The target is a bacterial C_GCAxxG_C_C family protein.

Target sequence: MDINTYVQKAAMLRQQGYNCCQAAAAALADQTTLTEEQLYQLASGFGLGMGNMEAACGALVGVGMIAGLHCGGRGTVRLTRQISEQFRQMCGGAILCKELKGISTGKVLCPCDQCVRNAILAYFAVMG

Starting nanobody, numbered sequentially rather than by an antibody scheme: QVQLVESGGRLVQTGGSLRLSCAASGDTFNINSMGWFRQAPGKEREFVAAIFRKGGFSYYADSVAGRFTISRDNAKNTVALQMNSLKPEDTAIYYCAAYVRLSYDDVEQYWGQGTQVTVSS

Backbone model:
């Protein structure tokens, strides 16, 4: 499956009511041994910056889960550091949900659906 | 190890076009993706465009979408950025970058020296 197909699948999942973490993770299910349903359930608590917008973008967390599954849980932080930095530069300089949404400034740095796209692209830019 | 060398930056007038090139050398077999970033004076470096090794899929920052085109010649390990309809806001040092897999759990990002693009009014 090519990268554009993953991006399009994540957008469709968002339209079906998946939160940003669920959409990013579940779209990449074929990169893992987990089912889409298992990823939906696992990722569910990370939407909206873990509910109060104070945590990292759920889409970034979602692809971090996929990286962890790819690596078997070892050495993953080294890779997610690169993924996070690429994502930050694509999203206007932020990774926190509240900053991306512009809660304090009133100016959206990166809309949620674009954050999902950018997270998937950052994942493949690093992971190949 | 990978070396990246940019070329093609120069002064152009608003509305003009410019083509940047980046040549990769060294251990280029494990390049996952290549891209362009830019840094204007007093600003953070920002993403411009990237192209992936698999399938040649490309992606652009919103500020340049429709005006810039990234392309890759895998046989020559060269990436180009065609910049059309240039604006003064595009004035920056443009950097080529590549993600290179060094091992199963290690990926490093390599950077070129940068090439200056100046767009006059």
């Amino acid at each position: 499956m090519d990268i554009n197909t993953y991006v399009q699948k994540a957008a469709m999942l968002r339209q079906q009511g998946y939160n940003c973490c669920q959409a990013a993770a579940a779209a990449l299910a074929d990169q893992t041994t987990l089912t889409e349903e298992q990823l939906y359930q696992l990722a569910s608590g990370f939407g909206l910056g873990m509910g109060n917008m104070e945590a990292a973008c759920g889409a970034l967390v979602g692809v971090g889960m996929i990286a962890g599954l790819h690596c078997g849980g070892r050495g993953t932080v080294r890779l997610t550091r690169q993924i996070s930095e690429q994502f930050r530069q694509m999203c206007g300089g932020a990774i926190l949900c509240k900053e991306l949404k512009g809660i304090s400034t009133g100016k959206v740095l990166c809309p949620c659906d674009q954050c999902v796209r950018n997270a998937i692209l950052a994942y493949f830019a690093v992971m190949g | 190890q990978v070396q990246l060398v940019e070329s093609g930056g120069r002064l152009v007038q608003t509305g003009g076009s410019l083509r940047l090139s980046c040549a990769a050398s060294g251990d280029t077999f494990n390049i996952n993706s290549m891209g362009w970033f830019r840094q204007a004076p007093g600003k953070e470096r920002e993403f411009v465009a990237a192209i992936f090794r698999k399938g040649g899929f490309s992606y652009y920052a919103d500020s340049v979408a429709g005006r810039f085109t990234i392309s890759r010649d895998n046989a020559k390990n060269t990436v180009a950025l065609q910049m059309n309809s240039l604006k003064p806001e595009d004035t920056a040092i443009y950097y080529c970058a590549a993600y290179v897999r060094l091992s199963y759990d290690d990926v490093e990002q390599y950077w070129g020296q940068g090439t200056q693009v100046t767009v006059s009014s």

All structures and binding outcomes here are predictions from modelled interfaces, not measurements.

## Candidate 1: F52I

The binder's F52, in CDR2, sits against target residues I3, L121, F124 and A125. Relative to the starting design, F52I is predicted to bind better, and it becomes the current lead.

Isoleucine keeps all those contacts except L121. Elsewhere, binder K54 now reaches target F124, while binder Y99 loses its hydrogen bond to target Q86 and binder D106 leaves target R78. A smaller hydrophobic side chain may fit this patch more comfortably, though the contacts alone don't explain the gain.

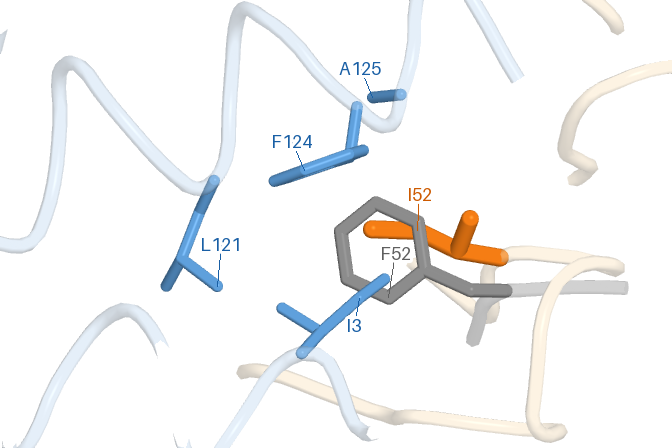
F52I with target I3, L121, F124 and A125, showing the old side chain in gray, the new one in orange and target residues in blue. In every panel, a dashed line is a polar contact in that particular model; the text goes by what most predictions agree on, which may be fewer bonds.

## Candidate 2: Y99F

In the current lead, Y99 of CDR3 rests against target Q82 and V126. With Y99F, predicted binding is greatly diminished, so tyrosine stays.

The variant cannot be placed reliably on the target. Only a hydroxyl is removed, and it makes no hydrogen bond to the target in this lead, so the contacts don't account for so large a drop.

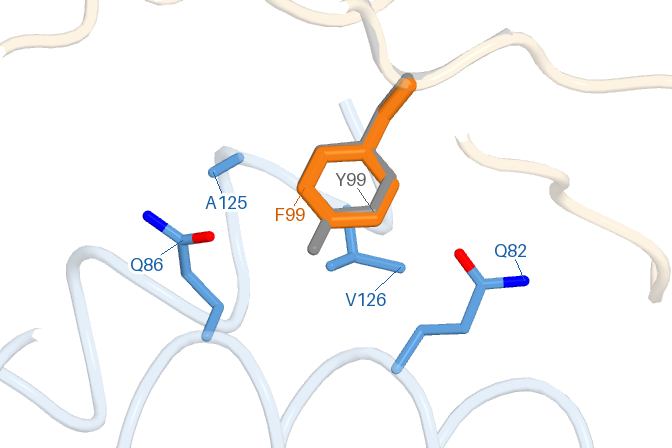
Y99F beside target Q82, Q86, A125 and V126.

## Candidate 3: Y59L

Y59 in CDR2 hydrogen-bonds to target Q86 and lies against M90 and L121. With Y59L, the binder is predicted to underperform the current lead by a wide margin, and the change is dropped.

No dependable binding mode emerges. Leucine is hydrophobic, but it lacks both the hydroxyl and the flat ring, and it may cover the M90 and L121 surface poorly.

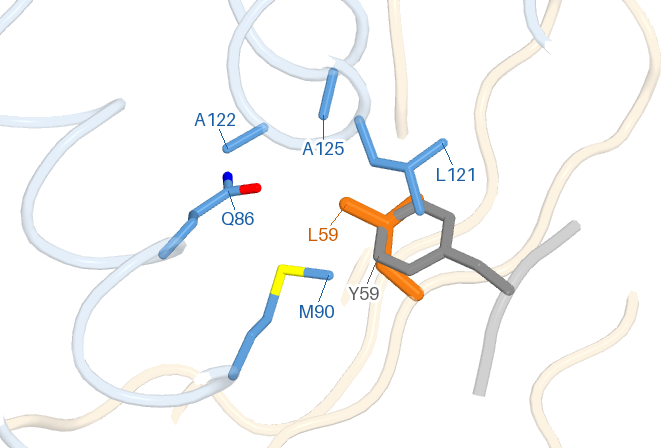
Y59L with target Q86, M90, L121, A122 and A125.

## Candidate 4: Y104Q

Y104 in CDR3 contacts target C71. For the Y104Q variant, the predicted strength of binding persists at about the same level, and the current lead keeps its tyrosine.

Glutamine finds no consistent partner on the target. Since losing the C71 contact costs so little, the ring at 104 probably contributes little in this lead.

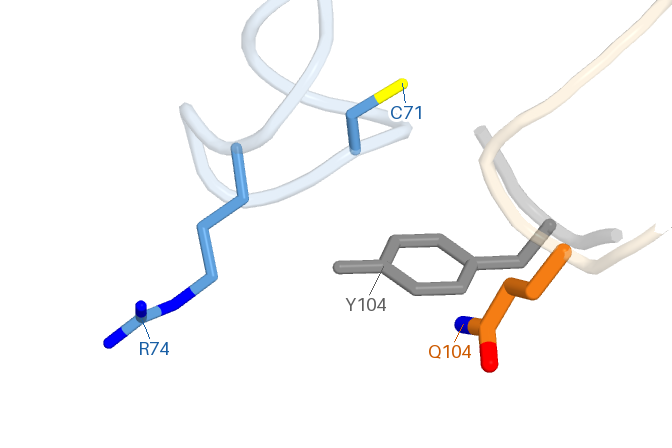
Y104Q near target C71 and R74.

## Candidate 5: D105G

The neighbouring CDR3 residue, D105, touches G75 in a target loop. Relative to the current lead, D105G is expected to bind far worse, and it is not kept.

The modelled complex is too uncertain to read contacts from. Glycine removes the side chain and frees the backbone, which may make it harder for CDR3 to hold its binding shape.

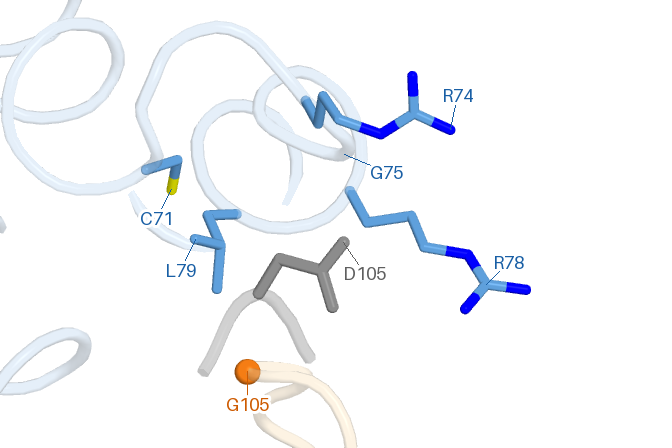
D105G with target C71, R74, G75, R78 and L79.

## Candidate 6: I52D

I52 in CDR2 nestles against target I3, F124 and A125. In the I52D mutant, expected binding is sharply diminished, so isoleucine remains.

There is no trustworthy placement for this variant. A likely reason is that aspartate would have to shed water to enter a nonpolar patch that offers its charge nothing in return.

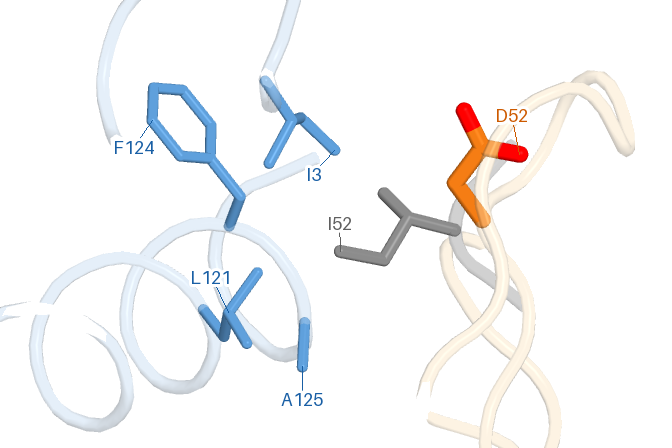
I52D facing target I3, L121, F124 and A125.

## Candidate 7: Q109R

Q109 in CDR3 only grazes target Q82. Carrying Q109R, the binder is predicted to fall far short of the current lead, and the change is discarded.

The variant has no well-defined position on the target. Losing so faint a contact doesn't explain that, although arginine's extra length and charge might disturb CDR3 or its approach to the target.

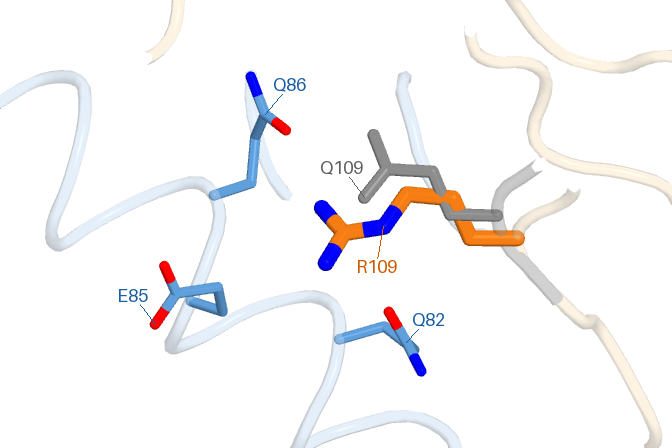
Q109R near target Q82, E85 and Q86.

## Candidate 8: N32S

N32 in CDR1 hydrogen-bonds to the backbone of target V126 and touches G128, at the end of the chain. For N32S, the predicted strength of binding shrinks, so asparagine is retained.

The new contacts cannot be assigned with confidence. Serine can also form hydrogen bonds, but it is shorter and may not reach the V126 backbone.

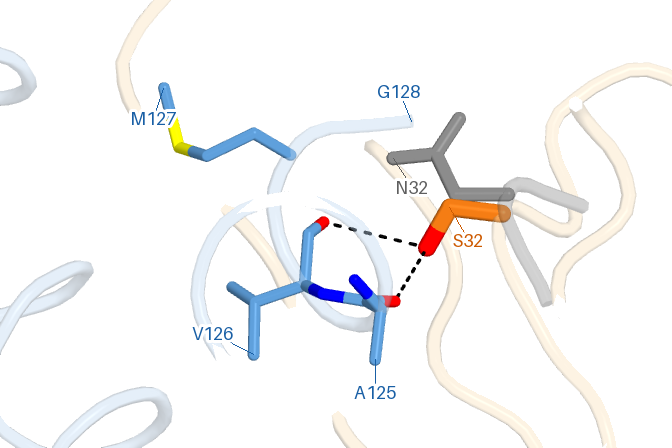
N32S alongside target A125, V126, M127 and G128.

## Candidate 9: Y59F

In CDR2, Y59 still hydrogen-bonds to target Q86 and covers M90 and L121. Relative to the current lead, Y59F is predicted to bind better. It is carried forward together with F52I.

Phenylalanine keeps the M90 and L121 contacts and gives up the hydrogen bond, while binder Y99 regains its own bond to target Q86. Binder K54 loses contact with target F124 and G128. Taken with Y59L, this suggests that the ring is what counts at 59, and that removing the hydroxyl may leave Q86 free to pair with Y99.

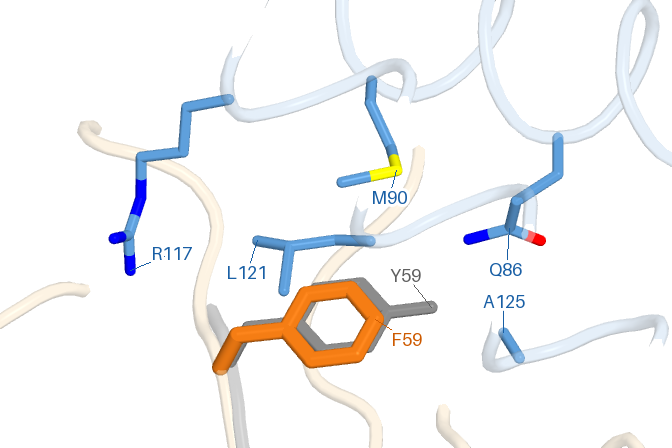
Y59F with target Q86, M90, R117, L121 and A125.

## Candidate 10: F59T

The new F59 in CDR2 lies across target M90 and L121. With F59T, modelled binding is heavily diminished, and phenylalanine stays.

The variant settles into no reliable arrangement. Threonine is small and partly polar, so it probably leaves this hydrophobic surface uncovered. As with leucine, the result points to a preference for an aromatic ring.

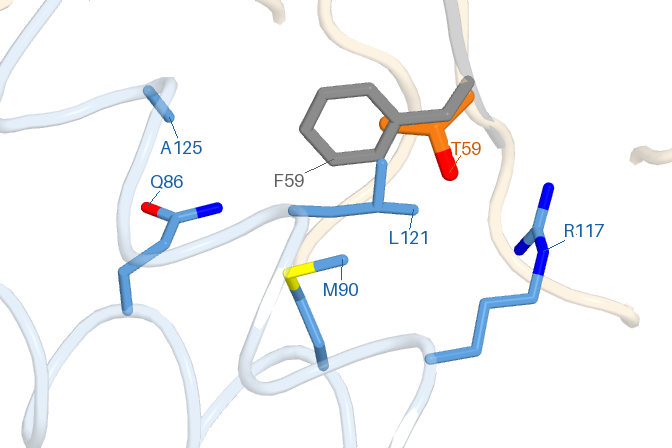
F59T with target Q86, M90, R117, L121 and A125.

## Candidate 11: S33T

S33 in CDR1 sits against target A125 and hydrogen-bonds to its backbone. With S33T, the binder is expected to underperform the current lead severely, so serine is kept.

No convincing complex is obtained. Threonine retains the hydroxyl but adds a methyl group, which this close to the target backbone may clash or turn the hydroxyl away from its partner.

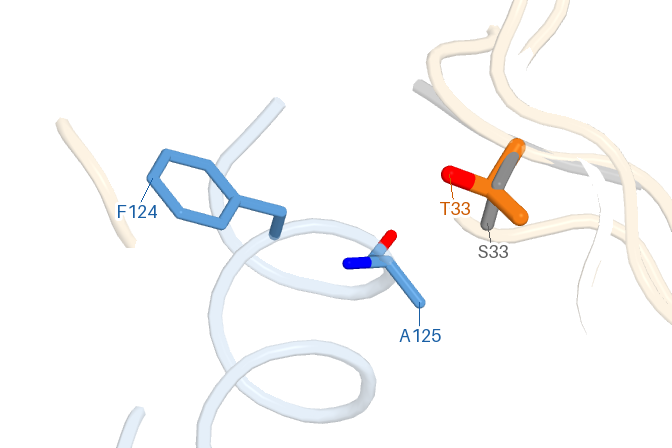
S33T laid onto the earlier design's pose, with target F124 and A125.

## Candidate 12: R101Y

R101 in CDR3 hydrogen-bonds to the backbone of target M127. For the R101Y variant, computed binding strength shrinks a great deal, and the change is left behind.

How this variant would sit is unclear. Arginine is long, flexible and well suited to donating hydrogen bonds to backbone carbonyls. A rigid tyrosine probably cannot reproduce that geometry.

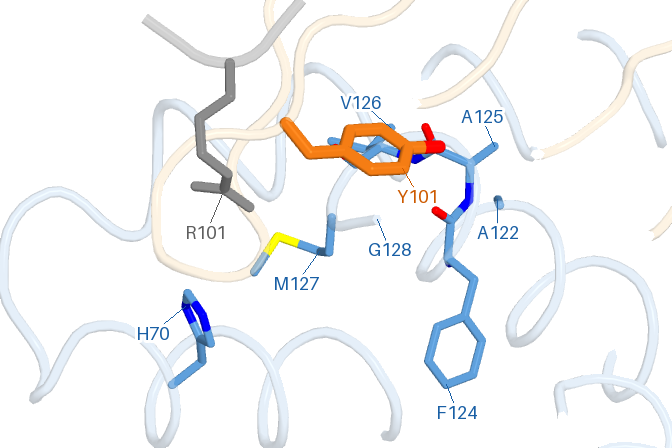
R101Y laid onto the earlier design's pose, with target H70, A122 and F124 through G128.

## Candidate 13: V107M

V107 in CDR3 fits against target L79 and V126, and its backbone hydrogen-bonds to target Q82. Relative to the current lead, V107M is predicted to bind much worse, so valine stays.

The prediction yields no firm orientation. Methionine is also hydrophobic, so shape is the likelier problem: its longer side chain may crowd the site and pull the binder's backbone away from Q82.

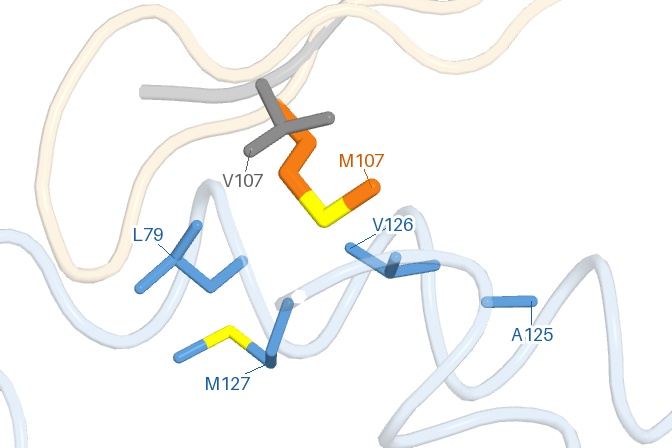
V107M laid onto the earlier design's pose, with target L79, A125, V126 and M127.

## Candidate 14: D105T

In the current lead, D105 of CDR3 makes only glancing contact with target C71, R74, G75, R78 and L79. With D105T, predicted binding is greatly enhanced, and the change joins F52I and Y59F.

Threonine settles against target C71, and the backbone of binder Y104 gains a hydrogen bond to target H70. Threonine's branched side chain may steady the loop while offering C71 some nonpolar surface. Glycine would do neither, which fits the D105G result and suggests that simply removing the charge is not enough.

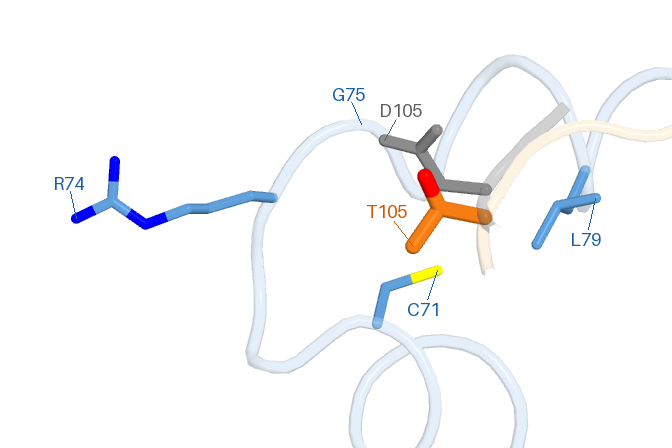
D105T with target C71, R74, G75 and L79.

## Candidate 15: Y99F

Y99F comes up again on the updated lead, where Y99 of CDR3 contacts target Q82, A125 and V126 and hydrogen-bonds to Q86. With this change, the binder is predicted to underperform the current lead, and tyrosine is kept.

Phenylalanine still touches Q82, Q86, A125 and V126, but the hydrogen bond is gone, which is the likely cost. The same swap that helps at 59 hurts at 99, so each hydroxyl has to be judged in its own setting.

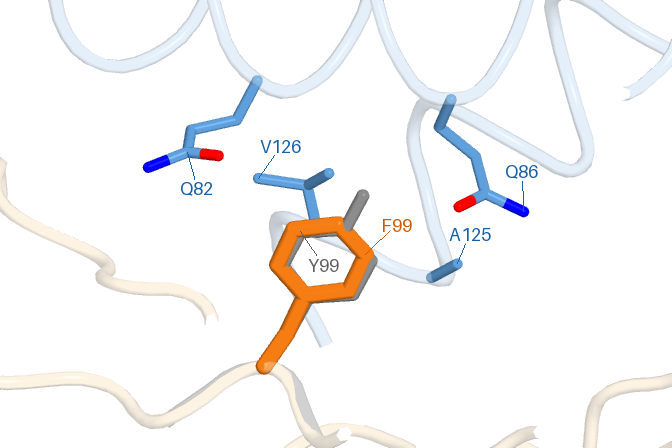
Y99F with target Q82, Q86, A125 and V126.

## What the predictions favor

The best design overall carries F52I, Y59F and D105T. It has a confidently modelled interface and is predicted to bind far better than the starting nanobody.

Final sequence: QVQLVESGGRLVQTGGSLRLSCAASGDTFNINSMGWFRQAPGKEREFVAAIIRKGGFSFYADSVAGRFTISRDNAKNTVALQMNSLKPEDTAIYYCAAYVRLSYTDVEQYWGQGTQVTVSS

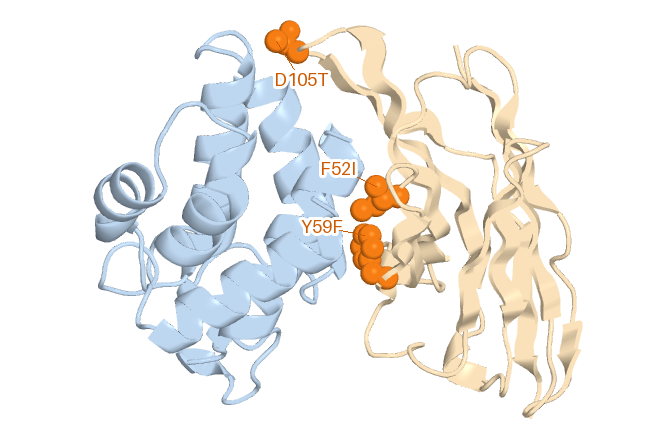
The final complex, with the target in pale blue, the binder in pale orange and the side chains changed by F52I, Y59F and D105T as orange spheres.

On the target's hydrophobic surface of I3, M90, L121, F124 and A125, the predictions favor nonpolar CDR2 side chains of particular shapes: isoleucine at 52 and an aromatic ring at 59, preferably phenylalanine. Along the target's C-terminal backbone, from A125 to M127, they favor the hydrogen bonds made by binder S33, N32 and R101.

In CDR3, they favor tyrosine at 99 to bond with target Q86, compact valine at 107 against target L79 and V126, and threonine at 105 against target C71. Position 104 tolerates glutamine, though that is tested only before D105T. Binder F37, F47 and F57 add further packing, and binder E44 and D106 form salt bridges with target R88 and R78 respectively, but no candidate tests their importance.

The changes to avoid, on these predictions, are a negative charge at 52, loss of the ring at 59, loss of the hydroxyl at 99, a shorter side chain at 32, extra bulk at 33 or 107, tyrosine at 101, glycine at 105 and arginine at 109.